# Redesigning a nanobody against a Hyphomicrobiales invasion protein

Our target is an invasion protein from Hyphomicrobiales: MWRVGLSPRSALFLLVAAAVSPASLAPAQQPAPLTRPATPLPPGTSVAPAPAPLFPNGASSVVETFGDWTVDCRAAEGRKLCLLAQSQGDTRSGQRVFAIELRAPREGRSDGTILMPFGLKLENGAILKLDDKDLGQGVRFSTCVPAGCLLPVSFPKVATDAMTSATKLTVAALSLSSGEAVTFNVTLNGFSAALARAAQLGD

Our starting nanobody, numbered sequentially like the target, is: QVQLAESGGGLVQPGGSLRLSCSASGGSAVIRWMGWYRQAPGKQRELVASIRMVGKEKTNYADSVKGRFTISRDNVEKRVYLEMNNLKPEDTAVYYCNAWTLFDDYWGQGTQVTVSS

Modelled complex:
């Protein structure tokens, strides 16, 4: 139960809201019935061009699944954000043992984050393999959060191109206690379609 | 920052039903799990139900509510529902919506559910 929502941040905020208590009788709202004339816009004020268009059909968000990958896009504060994601975890507790989240490609790069479980040798980082071939120098842990420990990643186009034709991405780190490899096999079923769709929706 | 808004709490007689709703807005990370926790006076906050928001649906329930409560989702609108049936006085608590991203979890302000015998 180490991941129960007893996070100090979240629990503290909820308890402080105890000022809720006196909602016994709704205050009689004095009606404010007066209608005010609309203030005209100043001369020369045009309607600003709409922010970048929303997603197809005017939607403000998109969630689409391609095999084992989910594209999750939304517009916020006039900007689009599209991500593709996969998770693996212990279903009993809702525990998220492994996750990967990548941003839609920009200028050929896909930046993102990998989450791995606690209890790893953080100094050693993790290695990445694509269909059993080493994908590069590996990645370093940046920090740990309530859900696990994070590894920022940045895949150049050559790497994502290789991933679109591969079957699995393997992420491995060493267990602190045993020294043995802790390995996650990330299926790339649907990755090519998800990456292309995220790029399309985010442009 | 993800913001959570709950609704649907209230007073109900034993054996009755309520439906809680929670919506998530804001934030820049994918919301991966949403769920409900509850806290009765003098007790620790406990998980009631959770549901995975992306990929194949998966649910978790506390033993005390299995068969009576059902969690469901609208993952496009980032909304979850808790259908609470056959309510018992023991279910009286403040119910909190919770959401998990890769980086952090977030909490609603809570909604009171009172089952009065």
């Amino acid at each position: 139960m180490w991941r129960v929502g007893l996070s100090p941040r979240s629990a503290l905020f909820l308890l402080v809201a105890a000022a809720v208590s006196p909602a016994s009788l709704a205050p009689a709202q004095q009606p404010a019935p007066l209608t005010r004339p609309a203030t005209p816009l100043p001369p020369g004020t045009s309607v600003a061009p709409a922010p970048a268009p929303l997603f197809p059909n005017g939607a403000s968000s998109v969630v689409e699944t391609f095999g084992d990958w989910t594209v999750d896009c939304r517009a916020a504060e006039g900007r689009k954000l599209c991500l593709l994601a996969q998770s693996q975890g212990d279903t009993r507790s809702g525990q998220r043992v492994f996750a990967i989240e990548l941003r839609a490609p920009r200028e050929g790069r896909s930046d993102g984050t990998i989450l791995m479980p606690f209890g790893l040798k953080l100094e050693n980082g993790a290695i990445l393999k694509l269909d059993d071939k080493d994908l590069g120098q590996g990645v370093r842990f940046s920090t740990c959060v309530p859900a696990g420990c994070l590894l920022p990643v940045s895949f150049p186009k050559v790497a994502t191109d290789a991933m679109t034709s591969a079957t699995k991405l393997t992420v491995a780190a060493l267990s602190l206690s045993s020294g043995e490899a802790v390995t996650f096999n990330v299926t790339l079923n649907g990755f090519s379609a998800a990456l292309a769709r995220a790029a399309q929706l985010g442009d | 920052q993800v913001q959570l808004a709950e609704s649907g709490g209230g007073l109900v007689q034993p054996g009755g039903s309520l439906r809680l709703s929670c919506s998530a807005s804001g934030g820049s990370a994918v919301i991966r799990w949403m769920g409900w926790y509850r806290q009765a006076p003098g007790k620790q906050r406990e998980l009631v139900a959770s549901i995975r928001m992306v990929g194949k649906e998966k649910t978790n329930y506390a033993d005390s509510v299995k068969g009576r409560f059902t969690i469901s989702r609208d993952n496009v609108e980032k909304r979850v529902y808790l259908e609470m049936n056959n309510l018992k006085p023991e279910d009286t608590a403040v119910y909190y919506c919770n959401a998990w991203t890769l980086f952090d979890d977030y909490w609603g302000q809570g909604t009171q559910v009172t089952v009065s015998s």

Every structure and outcome here comes from a computational model, so treat each as a likely but untested prediction.

## G27S

We begin with G27S, and the binder is predicted to underperform the starting design. G27, in the binder's CDR1, makes a backbone hydrogen bond to target R74. With serine there, the model cannot place the nanobody reliably. Perhaps this loop needs a backbone shape that glycine adopts more easily. We keep G27.

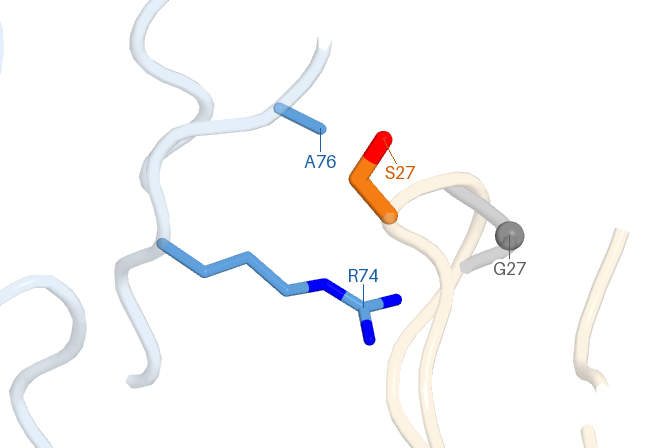
G27S laid onto the earlier pose near target R74 and A76, with the old side chain gray, the new one orange and target residues blue. Here and below, any dashes link polar atoms that lie close in one sampled model; the discussion ignores those that don't recur across predictions.

## S28Y

Next door we try S28Y, and the predicted verdict is a loss. The serine only grazes target R74, L81 and L83, and the tyrosine mutant finds no convincing way to dock. A large ring may not fit here, and S28 stays.

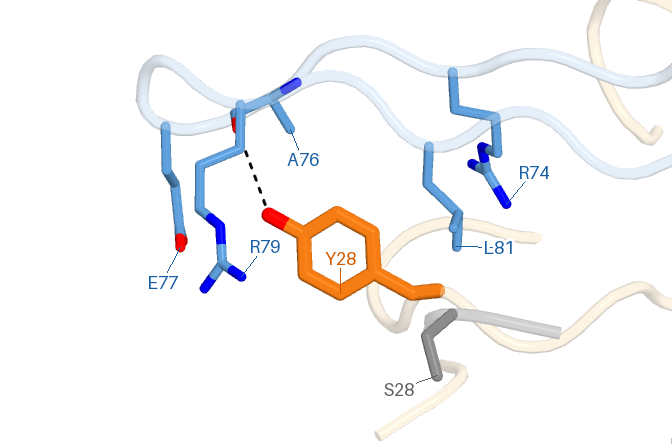
S28Y beside target R74, A76, E77, R79 and L81.

## A29G

With A29G, the interface is likely about as good as that of the starting design. The binder shifts, but this CDR1 position keeps its backbone hydrogen bond to target R74. That bond needs no side chain, which may be why the methyl group is dispensable. With nothing gained, we retain A29.

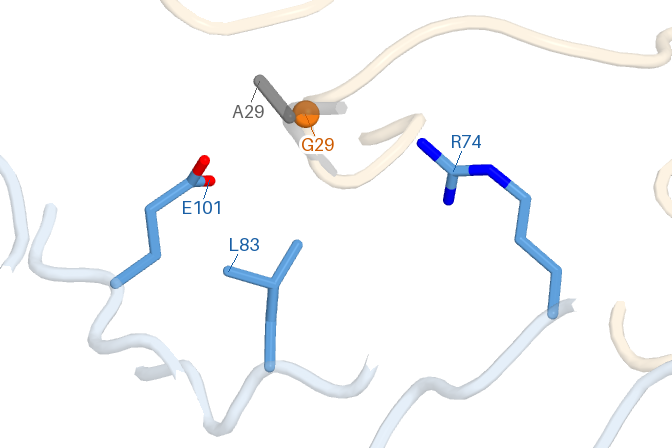
A29G with target R74, L83 and E101.

## G55R

Moving to CDR2, G55R is predicted to destabilize the complex. The glycine backbone hydrogen-bonds to target T70, on a strand, while the arginine mutant has no dependable placement. Such a close backbone approach may leave little room for a long side chain. G55 stays.

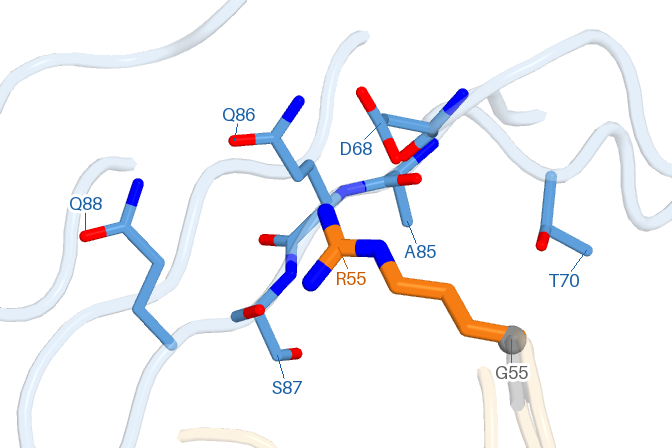
G55R laid onto the earlier pose, near target D68, T70 and A85 to Q88.

## D104W

Following D104W, in CDR3, the modelled complex is less stable. The aspartate makes only glancing contact with target P146. Tryptophan removes a charge and adds considerable bulk, and the binding arrangement becomes too uncertain to tell us which matters. We discard it.

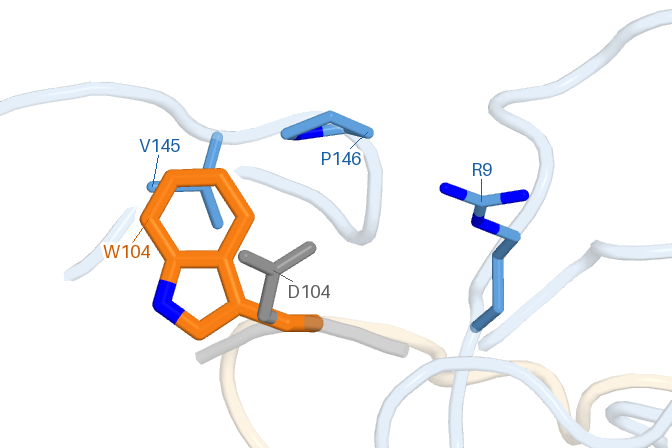
D104W near target R9, V145 and P146.

## D104E

Where D104E is made, predicted affinity slips. Glutamate keeps the charge and adds just one methylene, yet again no clear docking emerges. The aspartate's faint contact with target P146 explains neither loss. Both replacements are larger, so the loop may prefer a short side chain. We continue with the starting design.

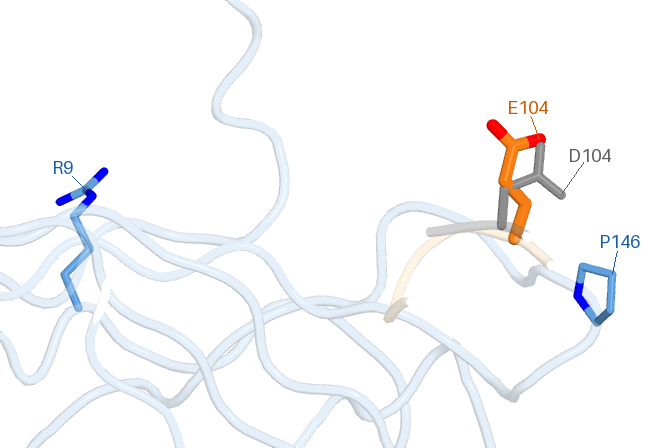
D104E near target R9 and P146.

## R52G and F103Y

Now we assess R52G and F103Y together, and the binder is predicted to outperform the starting design by a wide margin. In CDR3, F103 rests against target L150. Tyrosine preserves that packing and adds a hydrogen bond to target T113, pairing a hydrophobic ring with a polar tip.

Position 52, in CDR2, has no consistent target contact before or after. Still, the binder shifts, and removing the arginine could help it settle. We cannot divide the credit, and both replacements go into the best design so far.

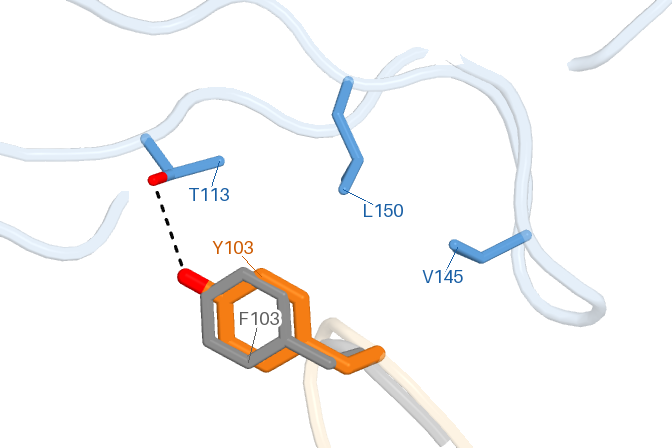
F103Y with target T113, V145 and L150.

## S50H

For S50H, the computed verdict against the best design so far is neutral. This CDR2 serine has no lasting contact with the target, whereas histidine hydrogen-bonds to target D90 and leans on target R92. The pose moves, and binder Y103 gains packing against target T113. Extra contacts thus need not mean a better design, and we keep S50.

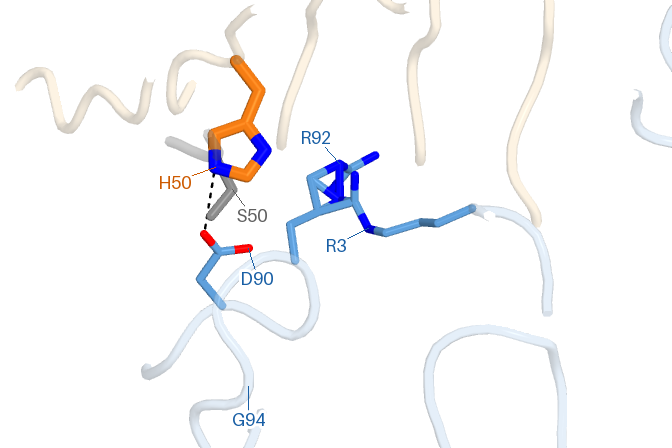
S50H near target R3, D90, R92 and G94.

## S28E and Y103N

With S28E and Y103N, the interface is likely far worse than that of the best design so far. Beforehand, S28 skims target R74, L81 and L83, while Y103 engages target T113 and L150. Afterward, the model cannot settle on a placement. Asparagine can hydrogen-bond but has no ring to lay against leucine, so lost packing is plausible. The new charge in CDR1 could also be responsible. We take neither forward.

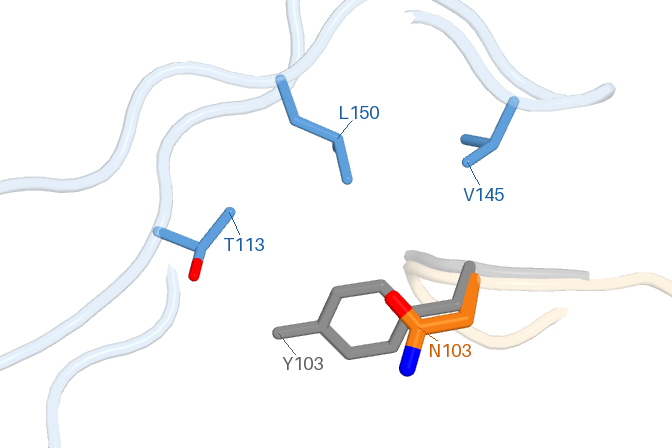
Y103N laid onto the earlier pose, with target T113, V145 and L150.

## W100E

The modelled outcome of W100E is a more stable complex. This CDR3 tryptophan lies against target P146 and A147. Glutamate engages a different target loop, forming a salt bridge with R92 and a hydrogen bond to T91, although it also approaches the like-charged D90.

The binder repositions too. Its W33 gains packing and a hydrogen bond at the backbone of target G89. Its R32 gains packing against target S87 but loses a salt bridge with target E101 and a hydrogen bond to the backbone of target I100. Binder V76 also gives up its backbone bond to target S61. The benefit probably reflects this whole exchange, and we carry E100 forward.

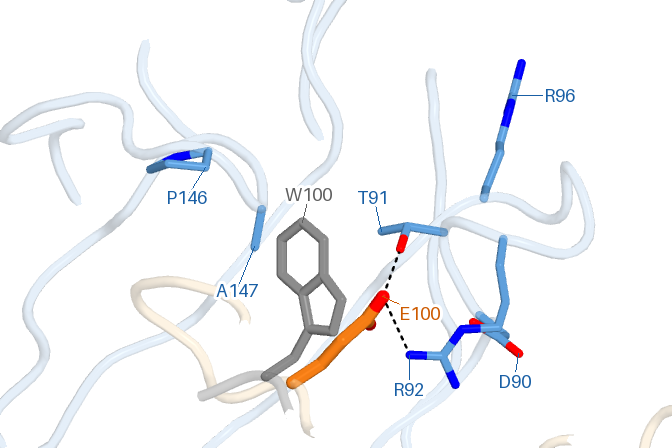
W100E with target D90, T91, R92, R96, P146 and A147.

## R32H

Following R32H, the complex is predicted to be more stable. At this stage the CDR1 arginine touches target S87 and hydrogen-bonds to it. Histidine keeps the packing and hydrogen-bonds to target E101 instead.

Its neighbor W33 now settles against target S87 and V97. Binder V30 gains contact with target D72 while losing its packing with target A85 and its backbone bond to E101, and binder A29 loses its bond to target R74. A compact polar ring may fit these strands better than a long arginine. H32 joins the best design so far.

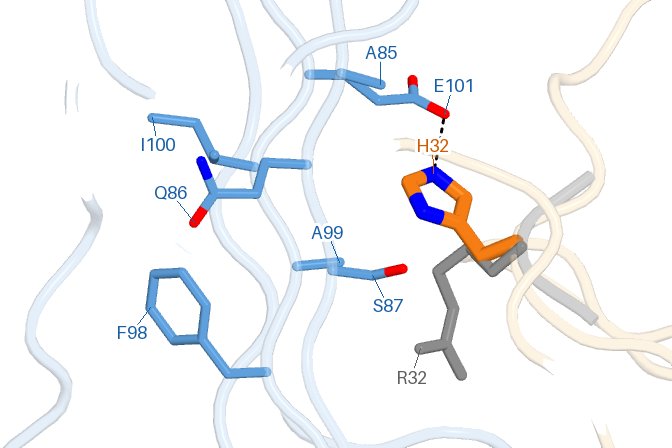
R32H with target A85 to S87 and F98 to E101.

## K58L and L102N

Where K58L and L102N are made, expected affinity falls. In CDR2, K58 has no regular partner, and leucine only brushes target S87 and Q88. In CDR3, L102 sits against target E101, T113 and L115, of which asparagine keeps only L115. Binder W33 also loses its packing with target S87, V97 and L115. Thinner hydrophobic packing could explain the result, though neither replacement is tested alone. We drop both.

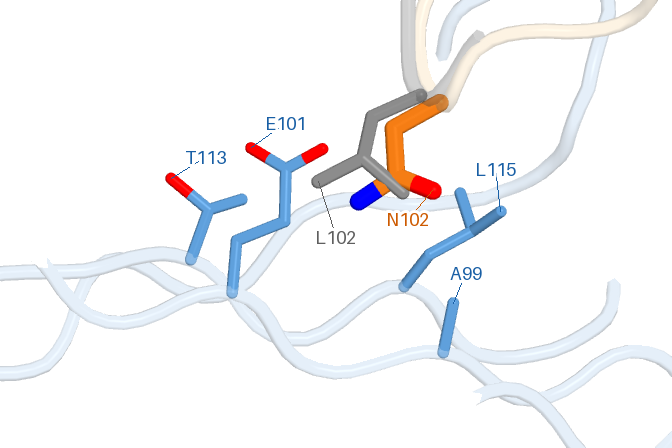
L102N with target A99, E101, T113 and L115.

## V30N

We assess V30N, and the binder is predicted to underperform the best design so far. This CDR1 valine nestles against target D72, L83 and E101. Asparagine keeps those partners and adds a hydrogen bond to target R74, while binder Y103 gains packing against target T113. The contacts alone do not explain the loss. Possibly, taking an amide out of water costs more than the bond repays. V30 stays.

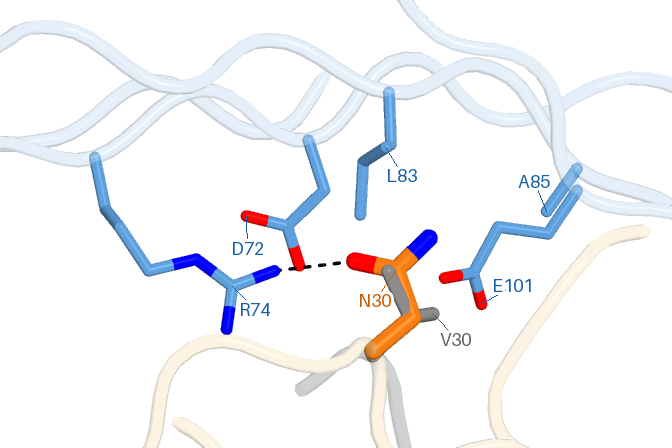
V30N among target D72, R74, L83, A85 and E101.

## L102F

For L102F, the predicted verdict is a loss. Phenylalanine retains leucine's contacts with target E101, T113 and L115, and also reaches A99 and L150. Nothing in that wider reach accounts for the decline, but a rigid ring may fit less comfortably than a smaller, branched chain. We keep L102.

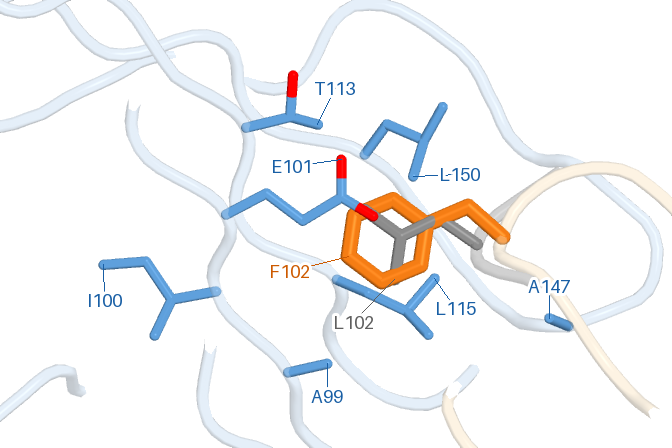
L102F with target A99 to E101, T113, L115, A147 and L150.

## Y103L

With Y103L, the interface is likely on a par with that of the best design so far. By now the tyrosine rests on target L150 without its earlier hydrogen bond to T113. Leucine only grazes target V145, P146 and L150. Elsewhere, binder H32 gains packing against target E101 and binder W33 against target T91 and A99, while binder G27 loses its bond to target R74. These changes may roughly cancel, and we retain Y103.

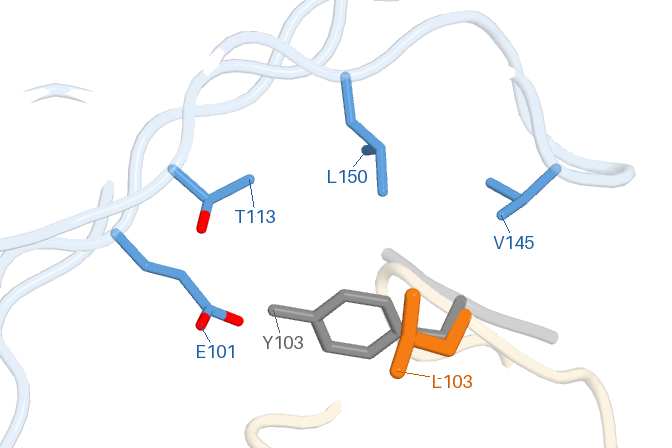
Y103L with target E101, T113, V145 and L150.

## What this target wants from a binder

The best design overall carries R32H, R52G, W100E and F103Y. It is predicted to be far better than the start, with a confidently modelled interface.

Its sequence is: QVQLAESGGGLVQPGGSLRLSCSASGGSAVIHWMGWYRQAPGKQRELVASIGMVGKEKTNYADSVKGRFTISRDNVEKRVYLEMNNLKPEDTAVYYCNAETLYDDYWGQGTQVTVSS

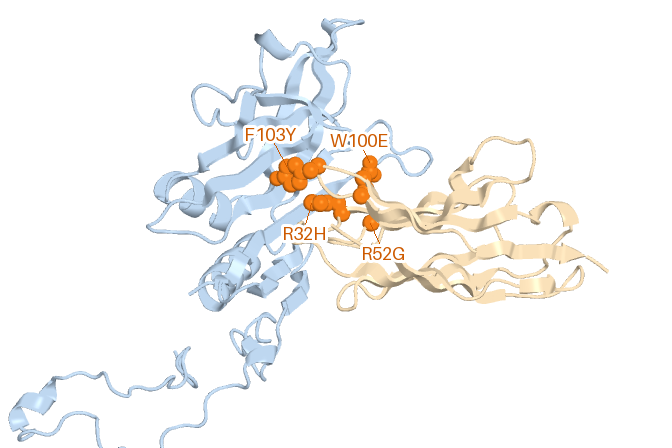
The final complex, with the target pale blue, the binder pale orange and the side chains that differ from the start as orange spheres.

The predictions favor hydrophobic side chains of the right size laid across the target's strands. Binder V30 covers target L83, W33 meets target V97 and L115, V54 lies over target T70 and A85 to S87, and L102 sits by target T113 and L115. At binder position 103, near target L150, tyrosine and leucine do about equally well.

Around that packing, they favor a compact histidine at binder position 32, bonded to target E101, and glycines at 27 and 55, whose backbones reach target R74 and T70. Binder K56 touches target D68, and framework K78 forms a salt bridge with target D72 despite the nearby positive charge of target R74. Glutamate is preferred to tryptophan at binder position 100, although its loop contacts are not a steady feature of the final interface. G52 is supported only as part of a pair.

The predictions argue against enlarging binder G27, S28, G55 or D104, putting an amide at 30, or putting an aromatic ring at 102. They also warn against chasing contacts for their own sake, since a mutant can touch more of this target and still fare worse.